Client: The site on small ribosomal subunit protein bS6 mixes greasy sheet residues with charged side chains. How can an antibody cover the first while accommodating the second?

The target: MRKYEMMVIIDPELKEEEIKNNIEKLKGIINKNEKGKIESIDEWGKRELAYEIKRKREGYYVIYYFESEPEILEDLKKELRLNKSFLRGLIVRR

The starting Fv: VH: QITLKESGPTLVKPTQTLTLTCTVSGFSAKNAIIHWIRQPPGKALEWLGVIITPENFNYNAAFMSRLTITKDNSKNQVVLTMNNMDPVDTATYYCARFLIDVFAFAYWGQGTLVTVSS VL: DIQMTQSPSSLSASVGDRVTITCKASQDIEDELAWYQQKPGKAPKLLIYDADTRFTGVPDRFSGSGYGTDFTFTISSLQPEDIATYFCQQNDSYPFTFGQGTKLEIK

Consultant: Each mutation is judged against the baseline, the best design so far, with residues numbered sequentially along each chain. All structures and mutation effects here are computed predictions, not measurements.

Client: What does heavy-chain I100V do?

Consultant: Predicted binding is unchanged, so isoleucine stays. In CDR-H3, it lies against target Met7, Ile9, Tyr61 and Ile63. The shorter valine loses Ile63 but gains a backbone hydrogen bond to target Arg88.

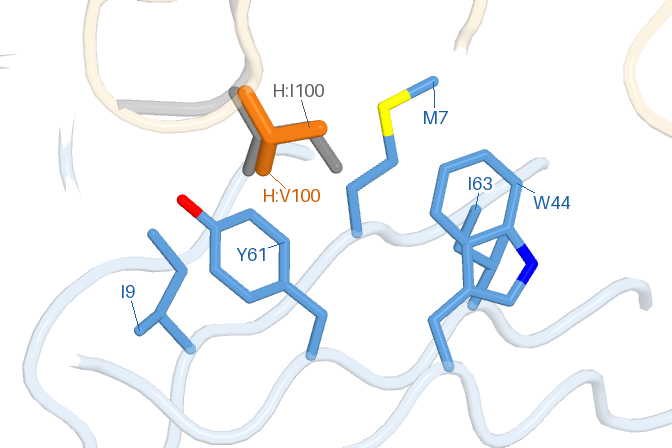
Heavy-chain I100V, with the old side chain gray, the new one orange, and target residues including Met7, Ile9 and Ile63 blue. The close-ups each come from a single predicted structure, whose polar contacts are dashed; the text counts only contacts that most of the models share.

Client: And heavy-chain S28D + light-chain D92E?

Consultant: Predicted binding improves, and both enter the baseline. Heavy-chain position 28 makes no steady contact either way, while light-chain Glu92 keeps the backbone hydrogen bond to target Arg93, which light-chain Ser93 now touches. Extra negative charge may suit this arginine-rich site, but neither mutation can be credited alone.

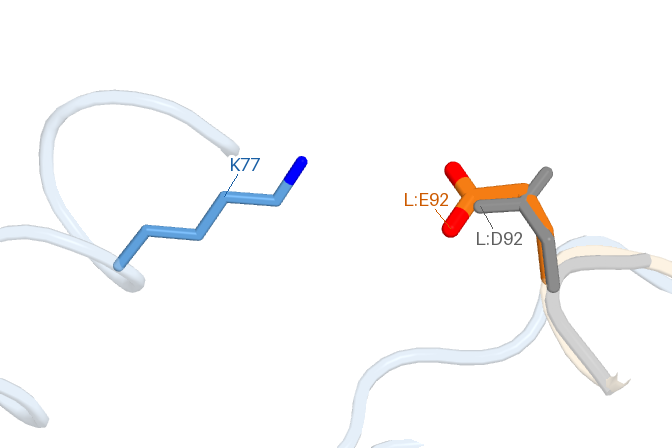
Light-chain D92E with target Lys77.

Client: What about heavy-chain I52Y + light-chain E92Q?

Consultant: The pair reduces predicted binding and is dropped. Heavy-chain Tyr52 trades isoleucine's contact with target Trp44 for Ile63 and a hydrogen bond to Glu5, while heavy-chain Asn56 loses its bond to target Asp42. Light-chain Gln92 retains the backbone bond without the charge. Either bulk or lost charge could be responsible.

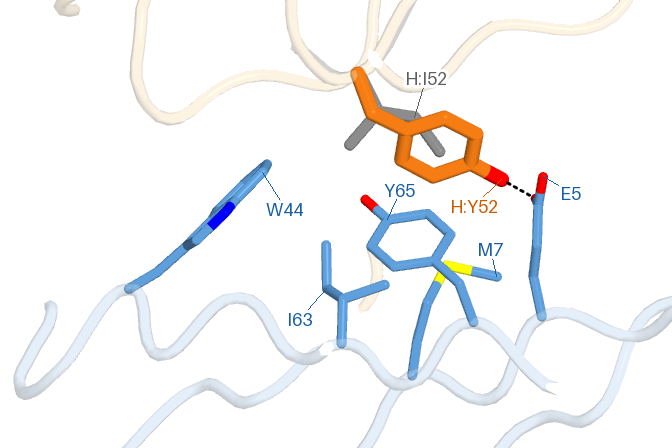
Heavy-chain I52Y among target Glu5, Trp44, Ile63 and Tyr65.

Client: How does heavy-chain N31Y fare?

Consultant: It improves predicted binding and is kept. In CDR-H1, asparagine hydrogen-bonds to target Arg47; tyrosine gives up that bond and rests against both Arg47 and Trp44. A broad ring plausibly suits their flat guanidinium and indole groups.

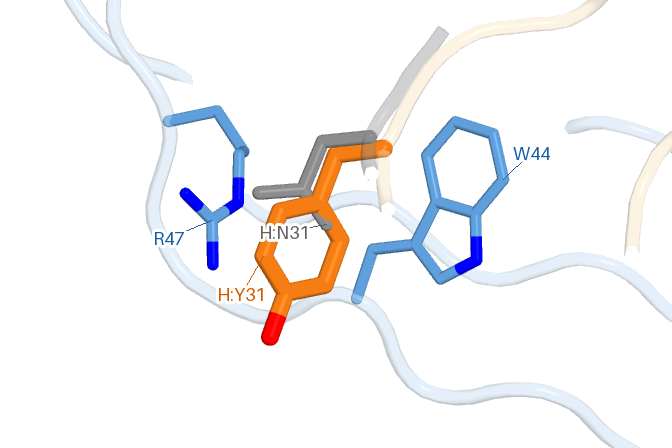
Heavy-chain N31Y beside target Trp44 and Arg47.

Client: What happens with heavy-chain K30W + N58E?

Consultant: Predicted binding is greatly reduced, so the baseline stands. There, heavy-chain Lys30 grazes target Trp44, and heavy-chain Asn58 hydrogen-bonds to target Glu5 and touches Arg94. The variant cannot be placed reliably, leaving its contacts unknown. The new glutamate might repel Glu5, though the bulky tryptophan could also contribute.

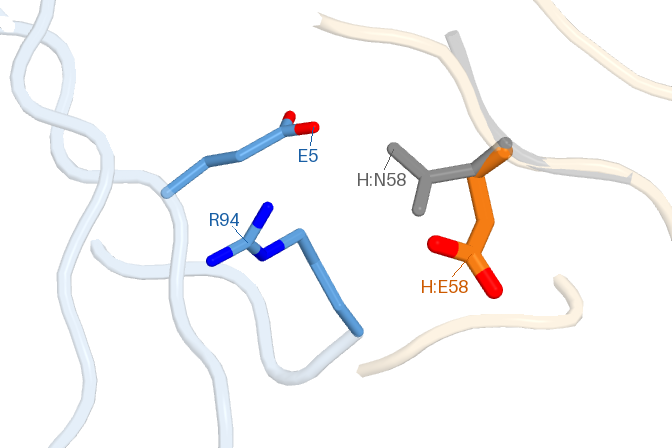
Heavy-chain N58E, laid onto the earlier design's pose, with target Glu5 and Arg94.

Client: And heavy-chain F98M?

Consultant: Predicted binding is reduced, and phenylalanine stays. Its ring covers target Leu90, whereas methionine meets Met7 instead. Heavy-chain Phe103 also shifts from target Arg88 and Gly89 toward Met7 and Val92. The rigid ring at 98 may help position CDR-H3.

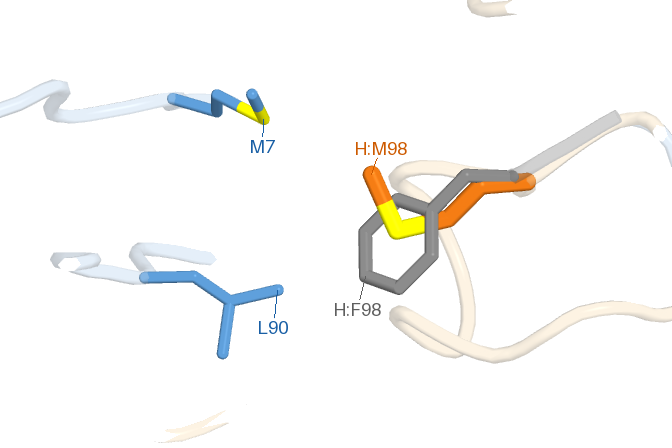
Heavy-chain F98M with target Met7 and Leu90.

Client: What comes of heavy-chain I52Y + I100W?

Consultant: Reduced predicted binding, so neither is kept. Tryptophan adds contacts with target Val8, Trp44 and Val62, and tyrosine again bonds to Glu5. However, heavy-chain Asn58 and light-chain Tyr94 lose their own hydrogen bonds to Glu5. The larger rings seem to gain surface by disturbing their neighbours.

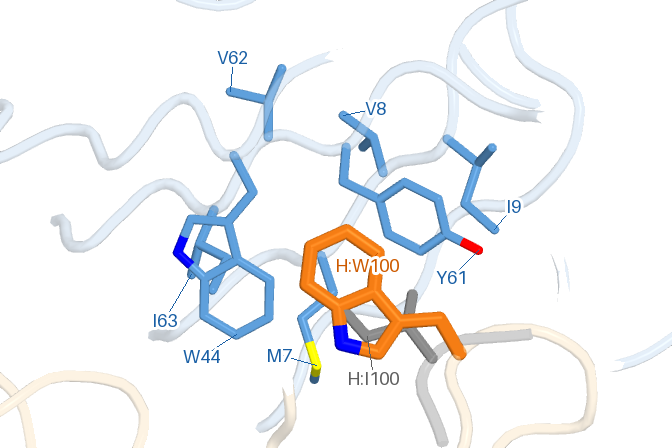
Heavy-chain I100W among target Met7, Ile9, Trp44 and Tyr61.

Client: How about light-chain T56M + F96H?

Consultant: Predicted binding is unchanged, as is the baseline. Methionine makes fuller contact with target Tyr51 than threonine does, while histidine only brushes target Val92, which phenylalanine covers. The gain and loss may cancel.

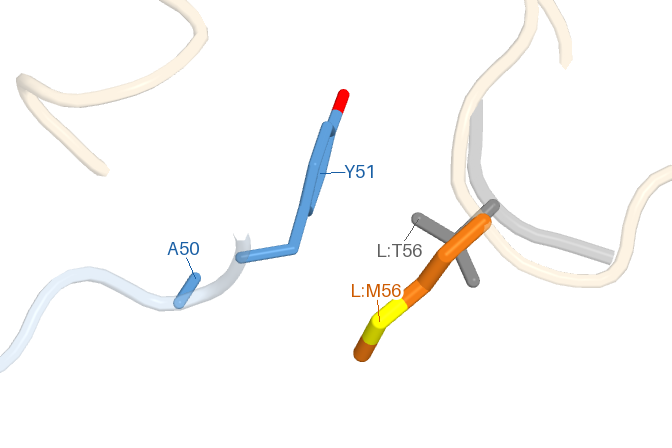
Light-chain T56M near target Ala50 and Tyr51.

Client: And heavy-chain N58A + heavy-chain D101P + light-chain E32N?

Consultant: This design leaves predicted binding unchanged and is set aside. Alanine loses the hydrogen bond to target Glu5, and light-chain Asn32 scarcely reaches target Leu90. Proline replaces aspartate's hydrogen bonds to target Ala50 and Tyr61 with packing against Ile9 and Tyr61, keeping the backbone bond to Arg88. The lost bonds appear replaceable.

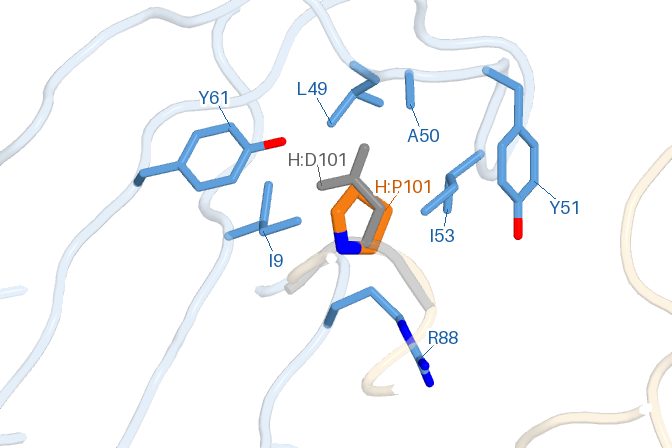
Heavy-chain D101P with target Ile9, Ala50, Tyr61 and Arg88.

Client: What of heavy-chain D101G + heavy-chain V102D + light-chain N91A?

Consultant: Predicted binding holds level, and none is adopted. Glycine sheds aspartate's side-chain contacts but preserves the backbone bond to target Arg88. Heavy-chain Asp102 touches target Tyr51 as valine does, adding a backbone hydrogen bond. Light-chain position 91 remains marginal to the interface.

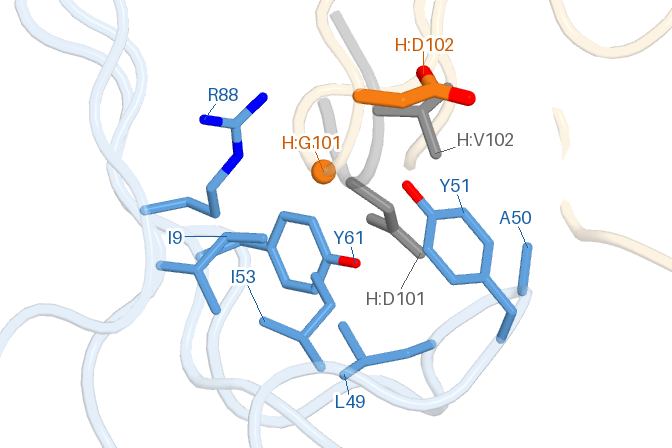
Heavy-chain D101G + V102D with target Tyr51, Tyr61 and Arg88.

Client: What does light-chain S93Y + F96L do?

Consultant: It reduces predicted binding and is discarded. Tyrosine touches target Arg93 as serine does, but leucine loses phenylalanine's contact with target Val92. That loss may outweigh new salt bridges from light-chain Glu92 to target Lys77 and Arg93, although neither mutation is isolated.

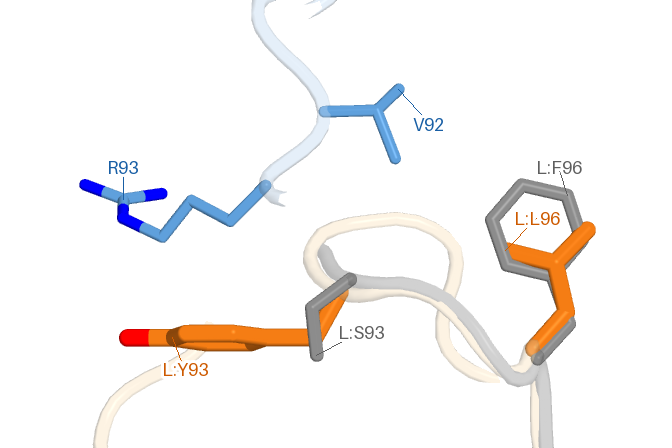
Light-chain S93Y + F96L beside target Val92 and Arg93.

Client: And heavy-chain F103N + A106D?

Consultant: Predicted binding is improved, making this the baseline. The smaller Asn103 in CDR-H3 releases target Arg88 and Gly89 but keeps Leu90, which heavy-chain Ile100 now also reaches. Where alanine has no steady contact, heavy-chain Asp106 hydrogen-bonds to target Tyr51. The new bond, the repacking or both may help.

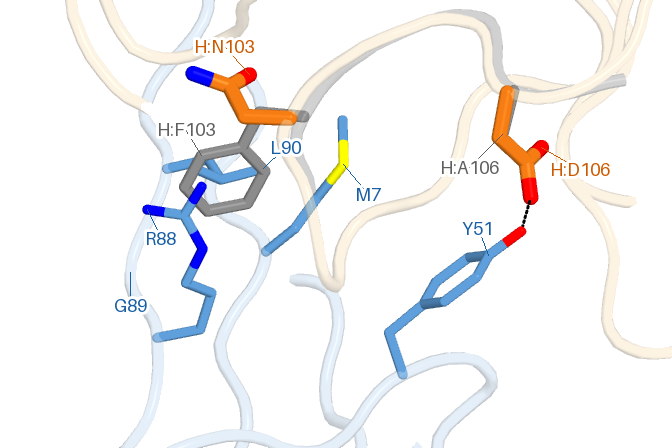
Heavy-chain F103N + A106D with target Tyr51, Arg88 and Leu90.

Client: How does heavy-chain Y31W + heavy-chain I52F + light-chain F55S compare?

Consultant: Predicted binding is reduced, so the baseline stays. Tryptophan keeps tyrosine's partners, but heavy-chain Phe52 leaves target Trp44 for Glu5, Met7 and Ile63. Serine largely gives up target Tyr51, and heavy-chain Asp106 loses its hold there too. Crowding on the sheet and uncovering Tyr51 are both plausible causes.

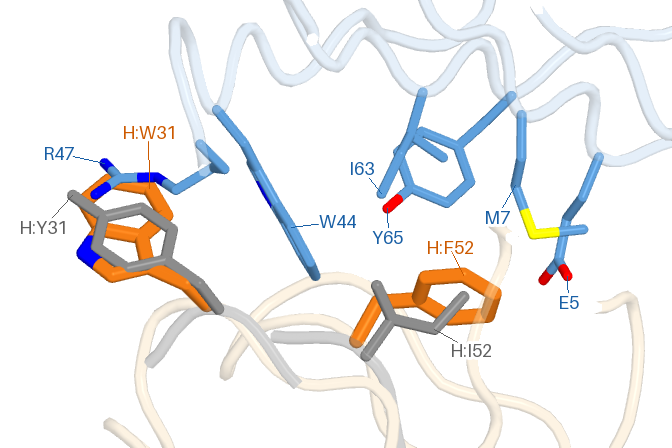
Heavy-chain Y31W + I52F among target Trp44, Arg47, Ile63 and Tyr65.

Client: What about heavy-chain A32S + L99D + D101V?

Consultant: Together they improve predicted binding and are carried forward. Heavy-chain Val101 exchanges hydrogen bonds to target Ala50 and Tyr61 for nonpolar contact with Tyr51 and Ile53, retaining the backbone bond to Arg88. Heavy-chain Asp99 keeps leucine's contact with target Tyr51 but not Ala50, and position 32 still only skims target Trp44. Valine may suit this greasy loop, but its share is unresolved.

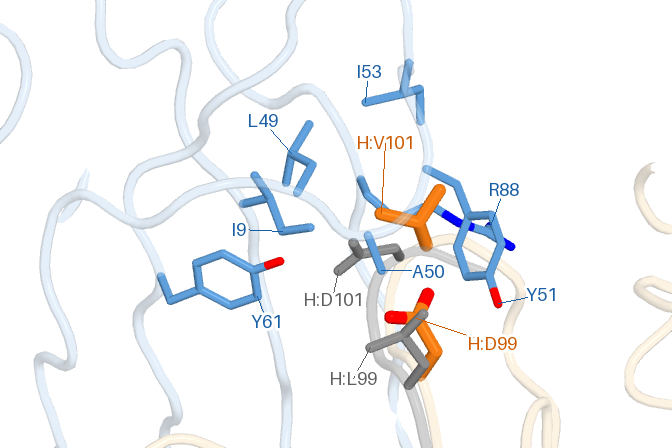
Heavy-chain L99D + D101V with target Ala50, Tyr51 and Ile53.

Client: And heavy-chain N58A + light-chain F55L?

Consultant: Predicted binding is unchanged, and neither is kept. Leucine maintains phenylalanine's contact with target Tyr51. Alanine again loses the bond to target Glu5, perhaps offset by a new backbone hydrogen bond from heavy-chain Phe57 to target Arg94.

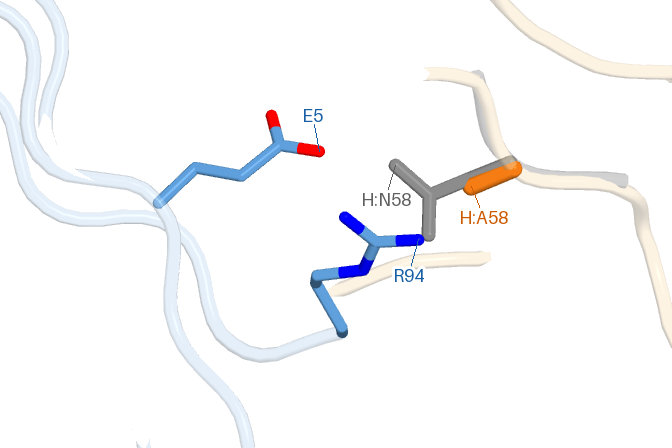
Heavy-chain N58A near target Glu5 and Arg94.

Client: Which design is best overall?

Consultant: The one with heavy-chain S28D + N31Y + A32S + L99D + D101V + F103N + A106D and light-chain D92E. Its predicted binding is greatly improved over the start, and its interface is confidently modelled.

Its sequence: VH: QITLKESGPTLVKPTQTLTLTCTVSGFDAKYSIIHWIRQPPGKALEWLGVIITPENFNYNAAFMSRLTITKDNSKNQVVLTMNNMDPVDTATYYCARFDIVVNAFDYWGQGTLVTVSS VL: DIQMTQSPSSLSASVGDRVTITCKASQDIEDELAWYQQKPGKAPKLLIYDADTRFTGVPDRFSGSGYGTDFTFTISSLQPEDIATYFCQQNESYPFTFGQGTKLEIK

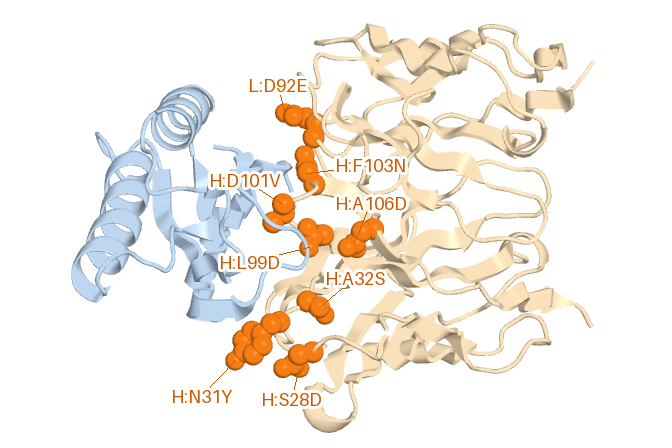
The whole final complex, with the target pale blue, the binder pale orange and side chains that differ from the start as orange spheres.

Client: So what does this target want from a binder?

Consultant: The predictions favor rings at heavy-chain 31, against target Trp44 and Arg47, and heavy-chain 98, against target Leu90; single mutations support both. They also favor aliphatic side chains at heavy-chain 52 and 100. Every design with a ring at either fares worse, though always alongside another mutation.

More tentatively, the target loop around Tyr51 suits heavy-chain Val101 and Asp106, with a hydrophobic residue at light-chain 55, and target Val92 suits a ring at light-chain 96. Backbone hydrogen bonds from heavy-chain 101 to target Arg88 and from light-chain 92 to target Arg93 persist across different side chains.

Heavy-chain 58 tolerates alanine, but an acid there, facing target Glu5, is suspect. Avoid adding bulk merely to touch more surface when it displaces neighbouring interactions.